# A nanobody series against a Flavobacteriaceae death domain-containing protein

The target was a death domain-containing protein from Flavobacteriaceae.

Target sequence: MGKILFYGMVCLLLSSCNERKTSNAPKETAAAFFSMDSLPKPSAVNNKAATILKDWKEFNDLENAFMTLYNVDNREDLVLVIEDLIEKQKALEASDYPETFDKPQIKSRQKVFKTFVLKTKGNLEYREGVKSSTMEMIQAYNAYRSQFNVLVNSVLDTSLISTN

Starting nanobody sequence, numbered sequentially: EVQLVESGGGVVQPGGSLRLSCAASGFTLGDYIMYWYRQAAGIERELIASIYGDGTTQYVDSVKGRFTISRDNSENTMYLQMNSLRAEDTGLYYCAALEIIDDDFTRYWGQGTLVTVSS

Predicted complex (target, then binder):
């Protein structure tokens, strides 16, 4: 019984010598979903930025979806959050941006955030560990939020121009 | 051709310091988002720090206050200053650059530099 399966696995390993350890998923990690408490905290937007953001519906929808991430305790809930983030980011990209935030620096950070949302989706689909990609996603979102603070401070200077 | 080359890894005692370098060629480092990743044995590679073209930096909580990412655009080089090193900081450290073109993206990796923290 096990000997036939063992010889089959050995032959497959020999046939794919560069890939025989690709299915070594960490069983502890898969059985024990990682704690969101071990992930980076959300960064704050300053009051100047918050004043502008409050009327940007599509950003607020994305923010609400993002914050549900910190209540996730299993892979199935993470899938739902990731799918929601993809849809909210798509709607945000098609929205009317506030003039202050209609800048390449914001759009660049949005693309980075989307990149890591999609990476996390891929890791979920292929049953890979997702802690690293979730950390990347959170850091990208925090950099995105921090850019709002940078831009509002730049606008308040005399002779302000967007910094790149 | 885009290339990233890390250096500065080595063996250090707990509480010690190391400075990692990531020399970039084939692109202007300041035009890209740059990252440091760490990979301990048996664990997937994890992002620990990032720096954007405008100088904005981000850190994971486990390194915040101990590690500093920086860059020198005139030398086309990114750095990671690691202070107060701990045994759990042991691992292979990679730099990475993220290129985003329209709806596509590519991530470029260095080869990694090994940091061992042991007494």
């Amino acid at each position: 019984m096990g000997k036939i399966l063992f010889y089959g696995m050995v032959c497959l390993l020999l046939s794919s010598c560069n890939e025989r350890k690709t299915s070594n998923a960490p069983k502890e990690t898969a059985a024990a979903f990682f704690s969101m408490d071990s992930l980076p905290k959300p960064s704050a937007v300053n009051n100047k930025a918050a004043t502008i953001l409050k009327d940007w519906k599509e950003f607020n929808d994305l923010e609400n979806a993002f914050m549900t991430l910190y209540n996730v305790d299993n892979r199935e809930d993470l899938v739902l959050v990731i799918e929601d983030l993809i849809e909210k980011q798509k709607a945000l990209e098609a929205s009317d941006y506030p003039e202050t935030f209609d800048k390449p620096q914001i759009k660049s950070r949005q693309k980075v955030f989307k990149t890591f949302v999609l990476k996390t989706k891929g890791n979920l689909e292929y049953r890979e560990g997702v802690k690293s990609s979730t950390m990347e996603m959170i850091q990208a979102y925090n950099a995105y939020r921090s850019q709002f603070n940078v831009l509002v401070n730049s606008v308040l200077d005399t002779s302000l121009i967007s910094t790149n | 051709e885009v290339q990233l080359v890390e250096s500065g890894g080595g063996v250090v005692q707990p509480g010690g310091s190391l400075r990692l370098s990531c020399a970039a060629s084939g692109f202007t480092l300041g035009d890209y988002i740059m990252y440091w990743y760490r990979q301990a044995a048996g664990i997937e590679r994890e992002l620990i720090a990032s720096i954007y073209g405008d100088g904005t930096t981000q850190y994971v909580d486990s390194v915040k206050g101990r590690f500093t990412i920086s860059r020198d655009n005139s030398e086309n080089t990114m750095y990671l200053q690691m202070n107060s090193l701990r045994a759990e900081d042991t691992g292979l450290y990679y730099c990475a650059a993220l290129e985003i073109i329209d709806d596509d993206f590519t991530r470029y990796w260095g080869q990694g530099t090994l940091v061992t923290v042991s007494s």

All structures and binding outcomes described here were predicted by computation, and none came from an assay.

## The CDR3 and CDR2 loops

The first design changed Ile100 to Val in the binder's CDR3, and by the model's reckoning it was a weaker binder than the starting sequence. Valine is one carbon smaller, but neither molecule could be placed reliably on the target, so no contact explained the difference. The starting sequence remained the current lead.

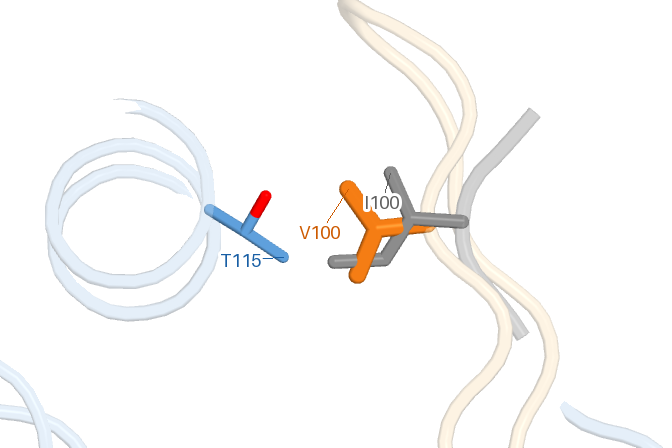
Ile100 to Val near target Thr115, with the old binder laid onto the new pose, the old side chain gray, the new one orange and the target blue. Here and below, any dashes link polar atoms that lie close in one sampled model; the text follows the consensus of the predictions, so the two can differ.

The next design, Tyr52 to Ile in CDR2, was predicted to underperform the current lead. A branched aliphatic side chain replaced an aromatic one, but both binding modes were again uncertain, leaving the cause open. Tyr52 was retained.

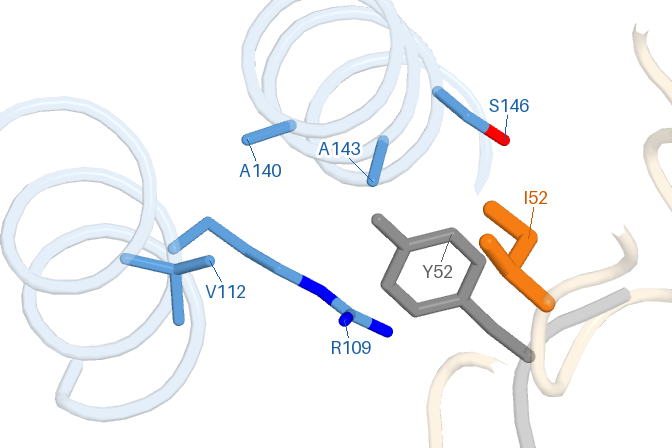
Tyr52 to Ile, with target Arg109, Val112, Ala140, Ala143 and Ser146.

With Arg107 mutated to Phe in CDR3, the nanobody was expected to bind the target far better. A well-defined complex emerged, in which Phe107 lay against target Phe116. This aromatic surface probably suited a second ring better than a flexible, charged arginine. The design became the current lead.

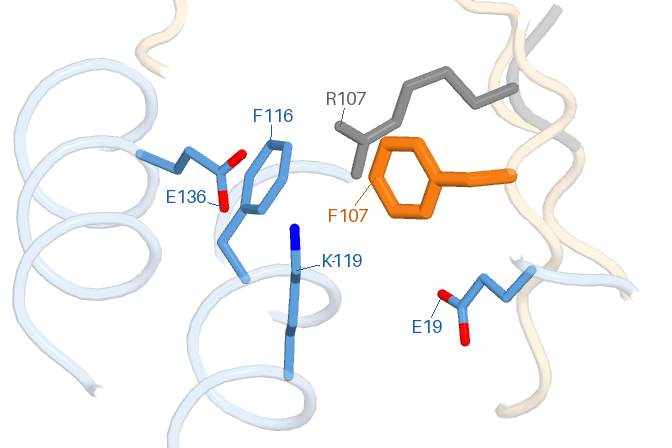
Arg107 to Phe, with target Glu19, Phe116, Lys119 and Glu136.

Mutating Tyr52 to Val amounted to a large predicted setback. In the current lead, the tyrosine rested against target Arg109, whereas the valine design had no dependable placement. A short, branched side chain presumably could not replace the ring's broad face.

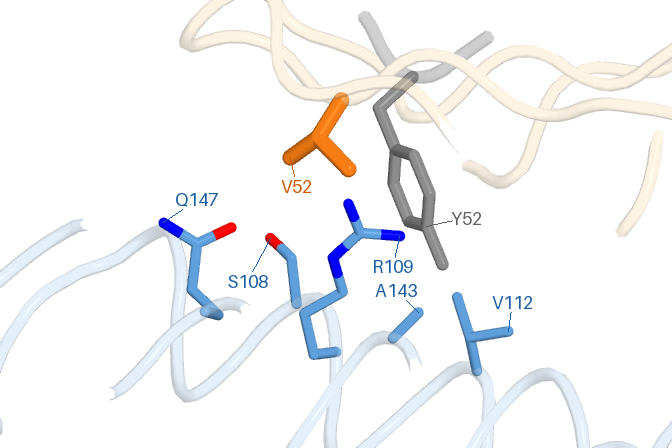
Tyr52 to Val, with target Ser108, Arg109, Val112, Ala143 and Gln147.

For Tyr52 to His, the prediction was essentially no change in binding. Histidine only grazed target Arg109, against which tyrosine had packed, yet it was tolerated where isoleucine and valine were not. This suggested that a flat aromatic ring mattered more than hydrophobicity alone. The current lead kept its tyrosine.

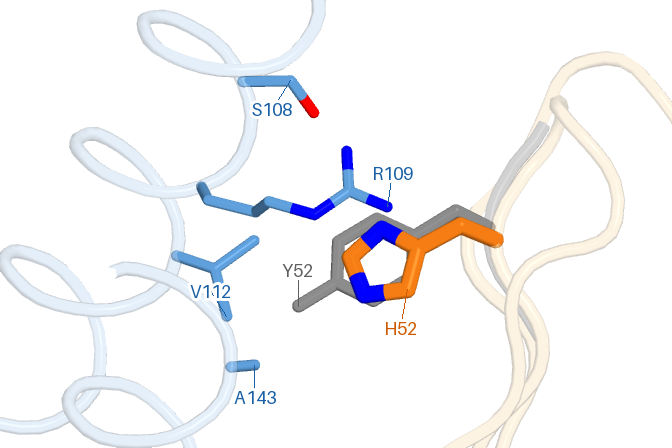
Tyr52 to His, with target Ser108, Arg109, Val112 and Ala143.

## The helical face around target Val112 and Thr115

In the model, changing Leu98 to Arg in CDR3 rendered the binder far less adherent to the target. Leucine had sat against target Thr115, and with arginine the complex was no longer well defined. The likely cause was the cost of burying a long, charged group, and Leu98 stayed.

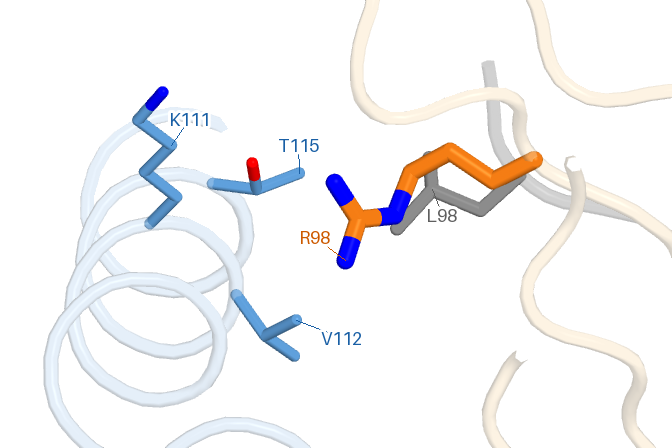
Leu98 to Arg, laid onto the earlier design's pose, with target Lys111, Val112 and Thr115.

The design carrying Ile33 to Arg in CDR1 was computed to be a much weaker binder than the current lead. Isoleucine had made a nonpolar contact with target Val112, while the arginine design could not be positioned with confidence. Valine offers a charge no partner, and the neighboring target residues Arg109 and Lys111 may have added repulsion.

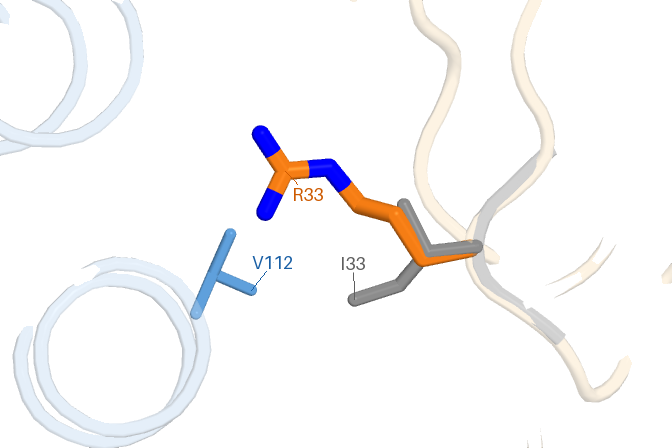
Ile33 to Arg, laid onto the earlier design's pose, with target Val112.

Set against the current lead, Ile33 to Val outperformed it in the prediction. The smaller residue merely brushed target Val112, but binder Leu98 gained a contact with that same valine. Trimming the side chain while keeping it nonpolar may have let its neighbor settle closer. Val33 was carried forward with Phe107.

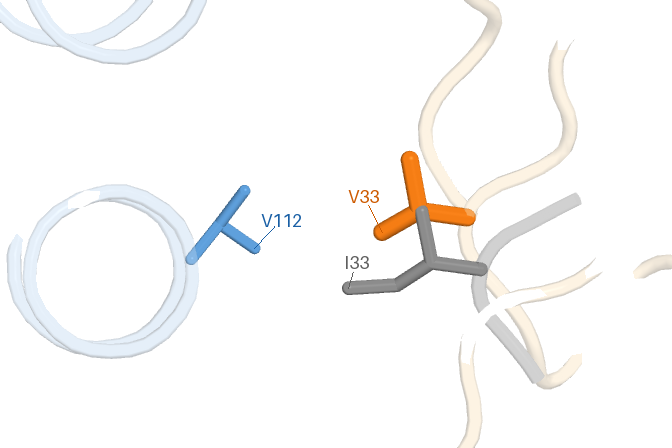
Ile33 to Val, with target Val112.

With Phe105 changed to Tyr in CDR3, the nanobody was expected to bind about as well as before. Both rings lay against target Thr115 and Lys119, so the added hydroxyl appeared to contribute little. Phe105 was retained.

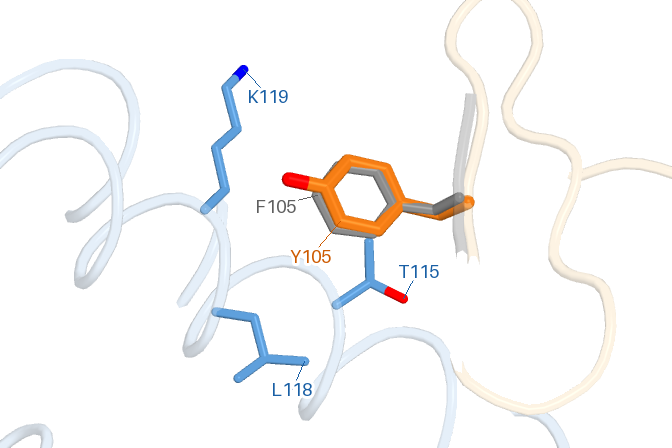
Phe105 to Tyr, with target Thr115, Leu118 and Lys119.

## The loops facing target Arg109 and Lys114

Mutating Tyr52 to Leu represented a large computed setback. In the current lead, tyrosine now spanned target Arg109, Val112 and Ala143, but the leucine design found no reliable binding mode. As leucine is both sizeable and hydrophobic, the result strengthened the inference that the site favored a ring.

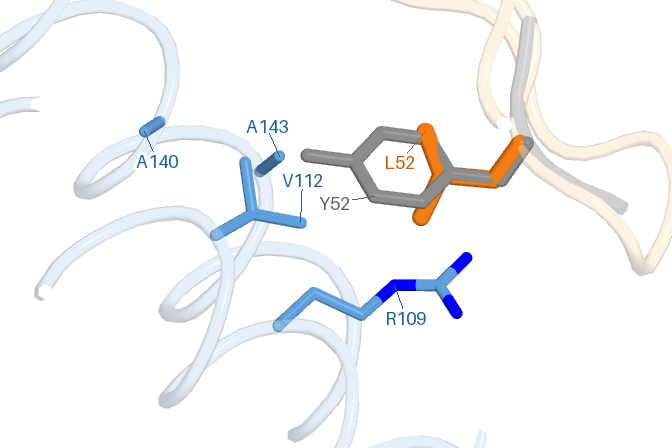
Tyr52 to Leu, laid onto the earlier design's pose, with target Arg109, Val112, Ala140 and Ala143.

For Gly53 to Pro in CDR2, the predicted effect on binding was negligible. Neither residue touched the target consistently, although the binder shifted in position. The loop apparently tolerated a stiffer backbone without profiting from it, and Gly53 stayed.

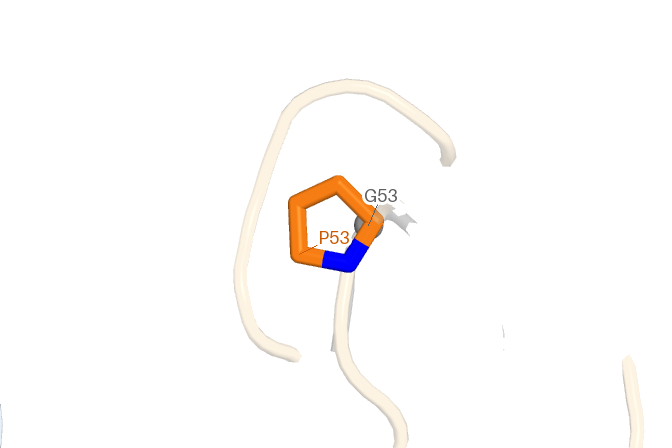
Gly53 to Pro, with no target residue close enough to be drawn.

Changing Asp103 to Ser in CDR3 loosened the binder's modelled hold on the target. Aspartate had formed a salt bridge with target Lys114, whereas serine made no lasting contact, and the binder moved. Loss of the charge pair was the simplest explanation, and the mutation was not kept.

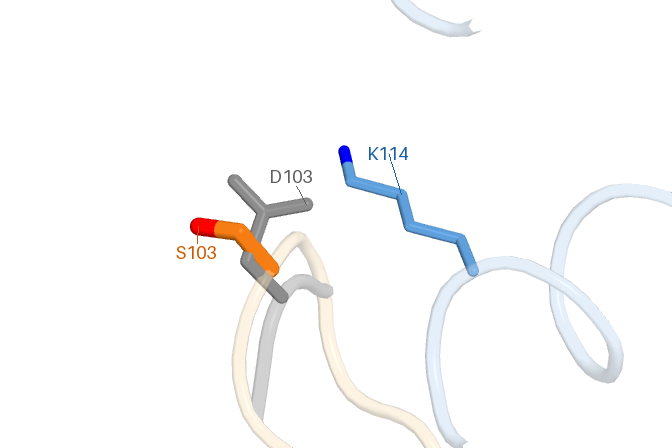
Asp103 to Ser, with target Lys114.

By the model's estimate, the design with Thr56 mutated to Gly in CDR2 was a stronger binder than the current lead. Threonine had hydrogen-bonded to target Arg109, which glycine scarcely reached. The binder also shifted, and its Gln58 lost both its packing against target Gln139 and a hydrogen bond to that residue's backbone. These losses did not explain the gain, although a more flexible loop may have allowed a better overall fit. Gly56 joined Val33 and Phe107 in the current lead.

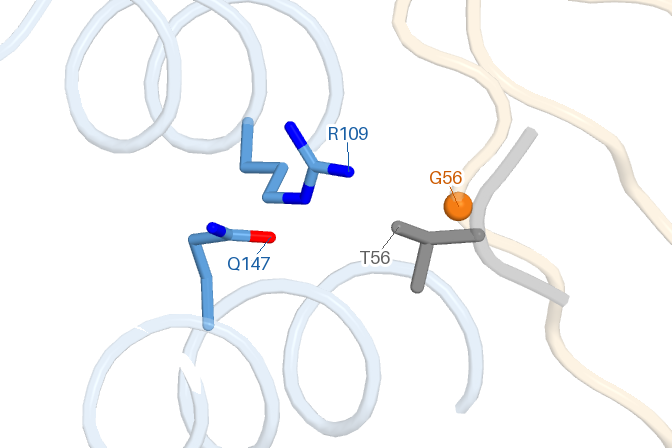
Thr56 to Gly, with target Arg109 and Gln147.

On this new background, Tyr52 to Leu was predicted to fall far short of the current lead. Leucine kept the contact with target Arg109 but lost those that tyrosine made with Val112 and Ala143. The binder was displaced, and its Val60 parted from target Gln139. An aliphatic side chain again seemed a poor substitute for the ring, which was retained.

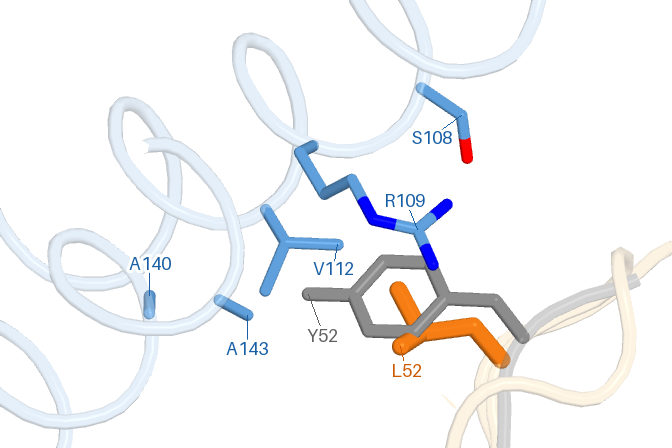
Tyr52 to Leu, with target Ser108, Arg109, Val112, Ala140 and Ala143.

## Aromatic positions across the CDRs

With Phe105 mutated to Met, the nanobody was expected to bind the target less well. Methionine still met target Thr115 but gave up the contact with Lys119, and the binding position changed. Since both phenylalanine and tyrosine had reached the two residues, a ring seemed better able to bridge them. Phe105 stayed.

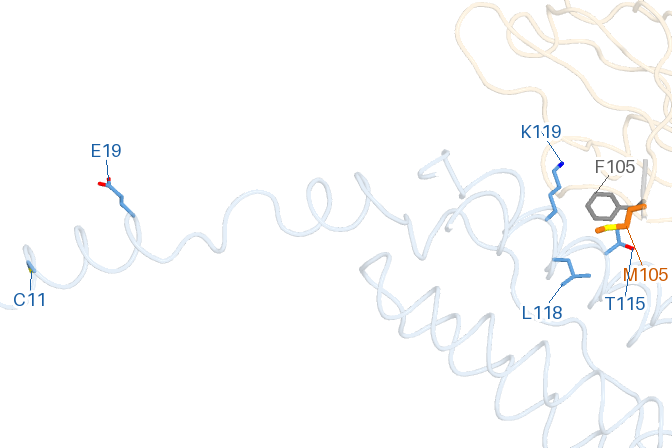
Phe105 to Met, with target Cys11, Glu19, Thr115, Leu118 and Lys119.

The Tyr52 to Ser design was, in sum, a major predicted setback. Tyrosine's contacts with target Arg109, Val112 and Ala143 gave way to an ill-defined complex. A small hydroxyl-bearing side chain apparently could not stand in for the ring, and the current lead was unchanged.

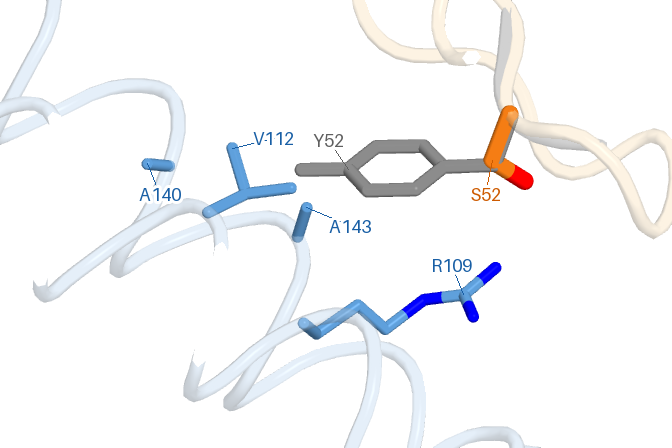
Tyr52 to Ser, laid onto the earlier design's pose, with target Arg109, Val112, Ala140 and Ala143.

For Tyr35 to Phe in CDR1, the prediction was enhanced binding. Either ring packed against target Phe116, but without the hydroxyl the binder shifted, bringing its Val33 against target Val112 and its Phe107 against target Thr115. Removing a polar group from this largely nonpolar patch probably allowed closer packing, and the mutation was kept.

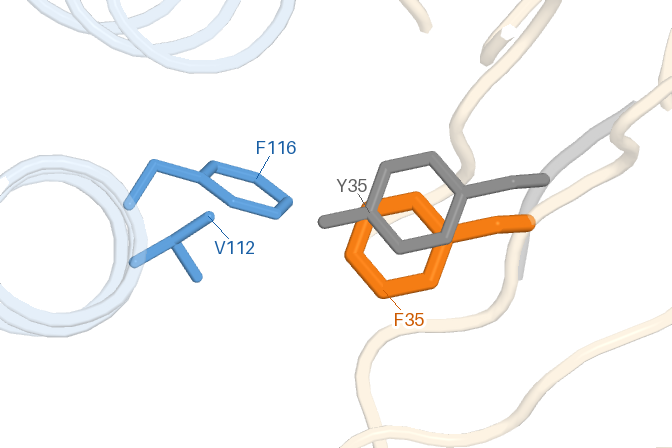
Tyr35 to Phe, with target Val112 and Phe116.

## The interface as a whole

The highest-ranked design combined Ile33 to Val, Tyr35 to Phe, Thr56 to Gly and Arg107 to Phe. It was predicted to bind far better than the starting sequence, through a confidently modelled interface.

Final sequence: EVQLVESGGGVVQPGGSLRLSCAASGFTLGDYVMFWYRQAAGIERELIASIYGDGGTQYVDSVKGRFTISRDNSENTMYLQMNSLRAEDTGLYYCAALEIIDDDFTFYWGQGTLVTVSS

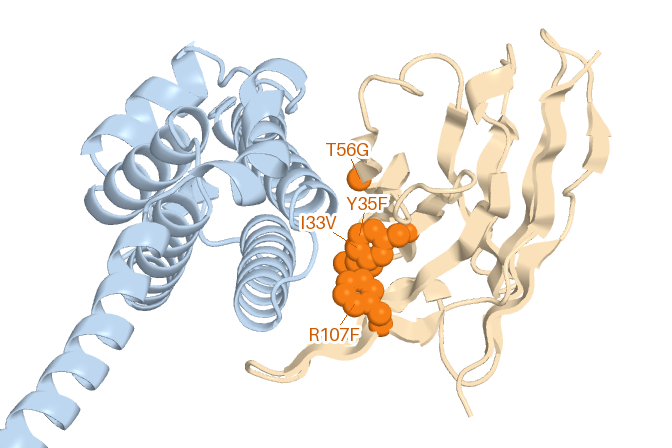
The whole final complex, with the target pale blue, the binder pale orange and the side chains that differ from the start as orange spheres.

The predictions favored a nonpolar binder surface over the target's helical Val112, Thr115 and Phe116. Phenylalanines at binder positions 35 and 107 met target Phe116, a compact valine at 33 shared target Val112 with leucine at 98, and isoleucine at 100 lay against target Lys111. Aromatic rings were also preferred at position 52, where tyrosine spanned target Arg109, Val112 and Ala143 and only histidine had matched it, and at 105, where phenylalanine or tyrosine bridged target Thr115 and Lys119.

Around this core, acidic binder residues paired with basic target residues, Asp103 with Lys114 and Asp54 with Arg109. Binder Tyr37 and Glu44 hydrogen-bonded to target Glu136 and Ser132, respectively, while binder Leu47, Gln58 and Val60 added packing. Of these surrounding residues, only Asp103 was tested by mutation. Glycine was favored over threonine at position 56, for reasons the contacts left unclear. The predictions argued against arginine at 33, 98 or 107, a hydroxyl on the ring at 35, removal of the charge at 103, and non-aromatic side chains at 52 or 105.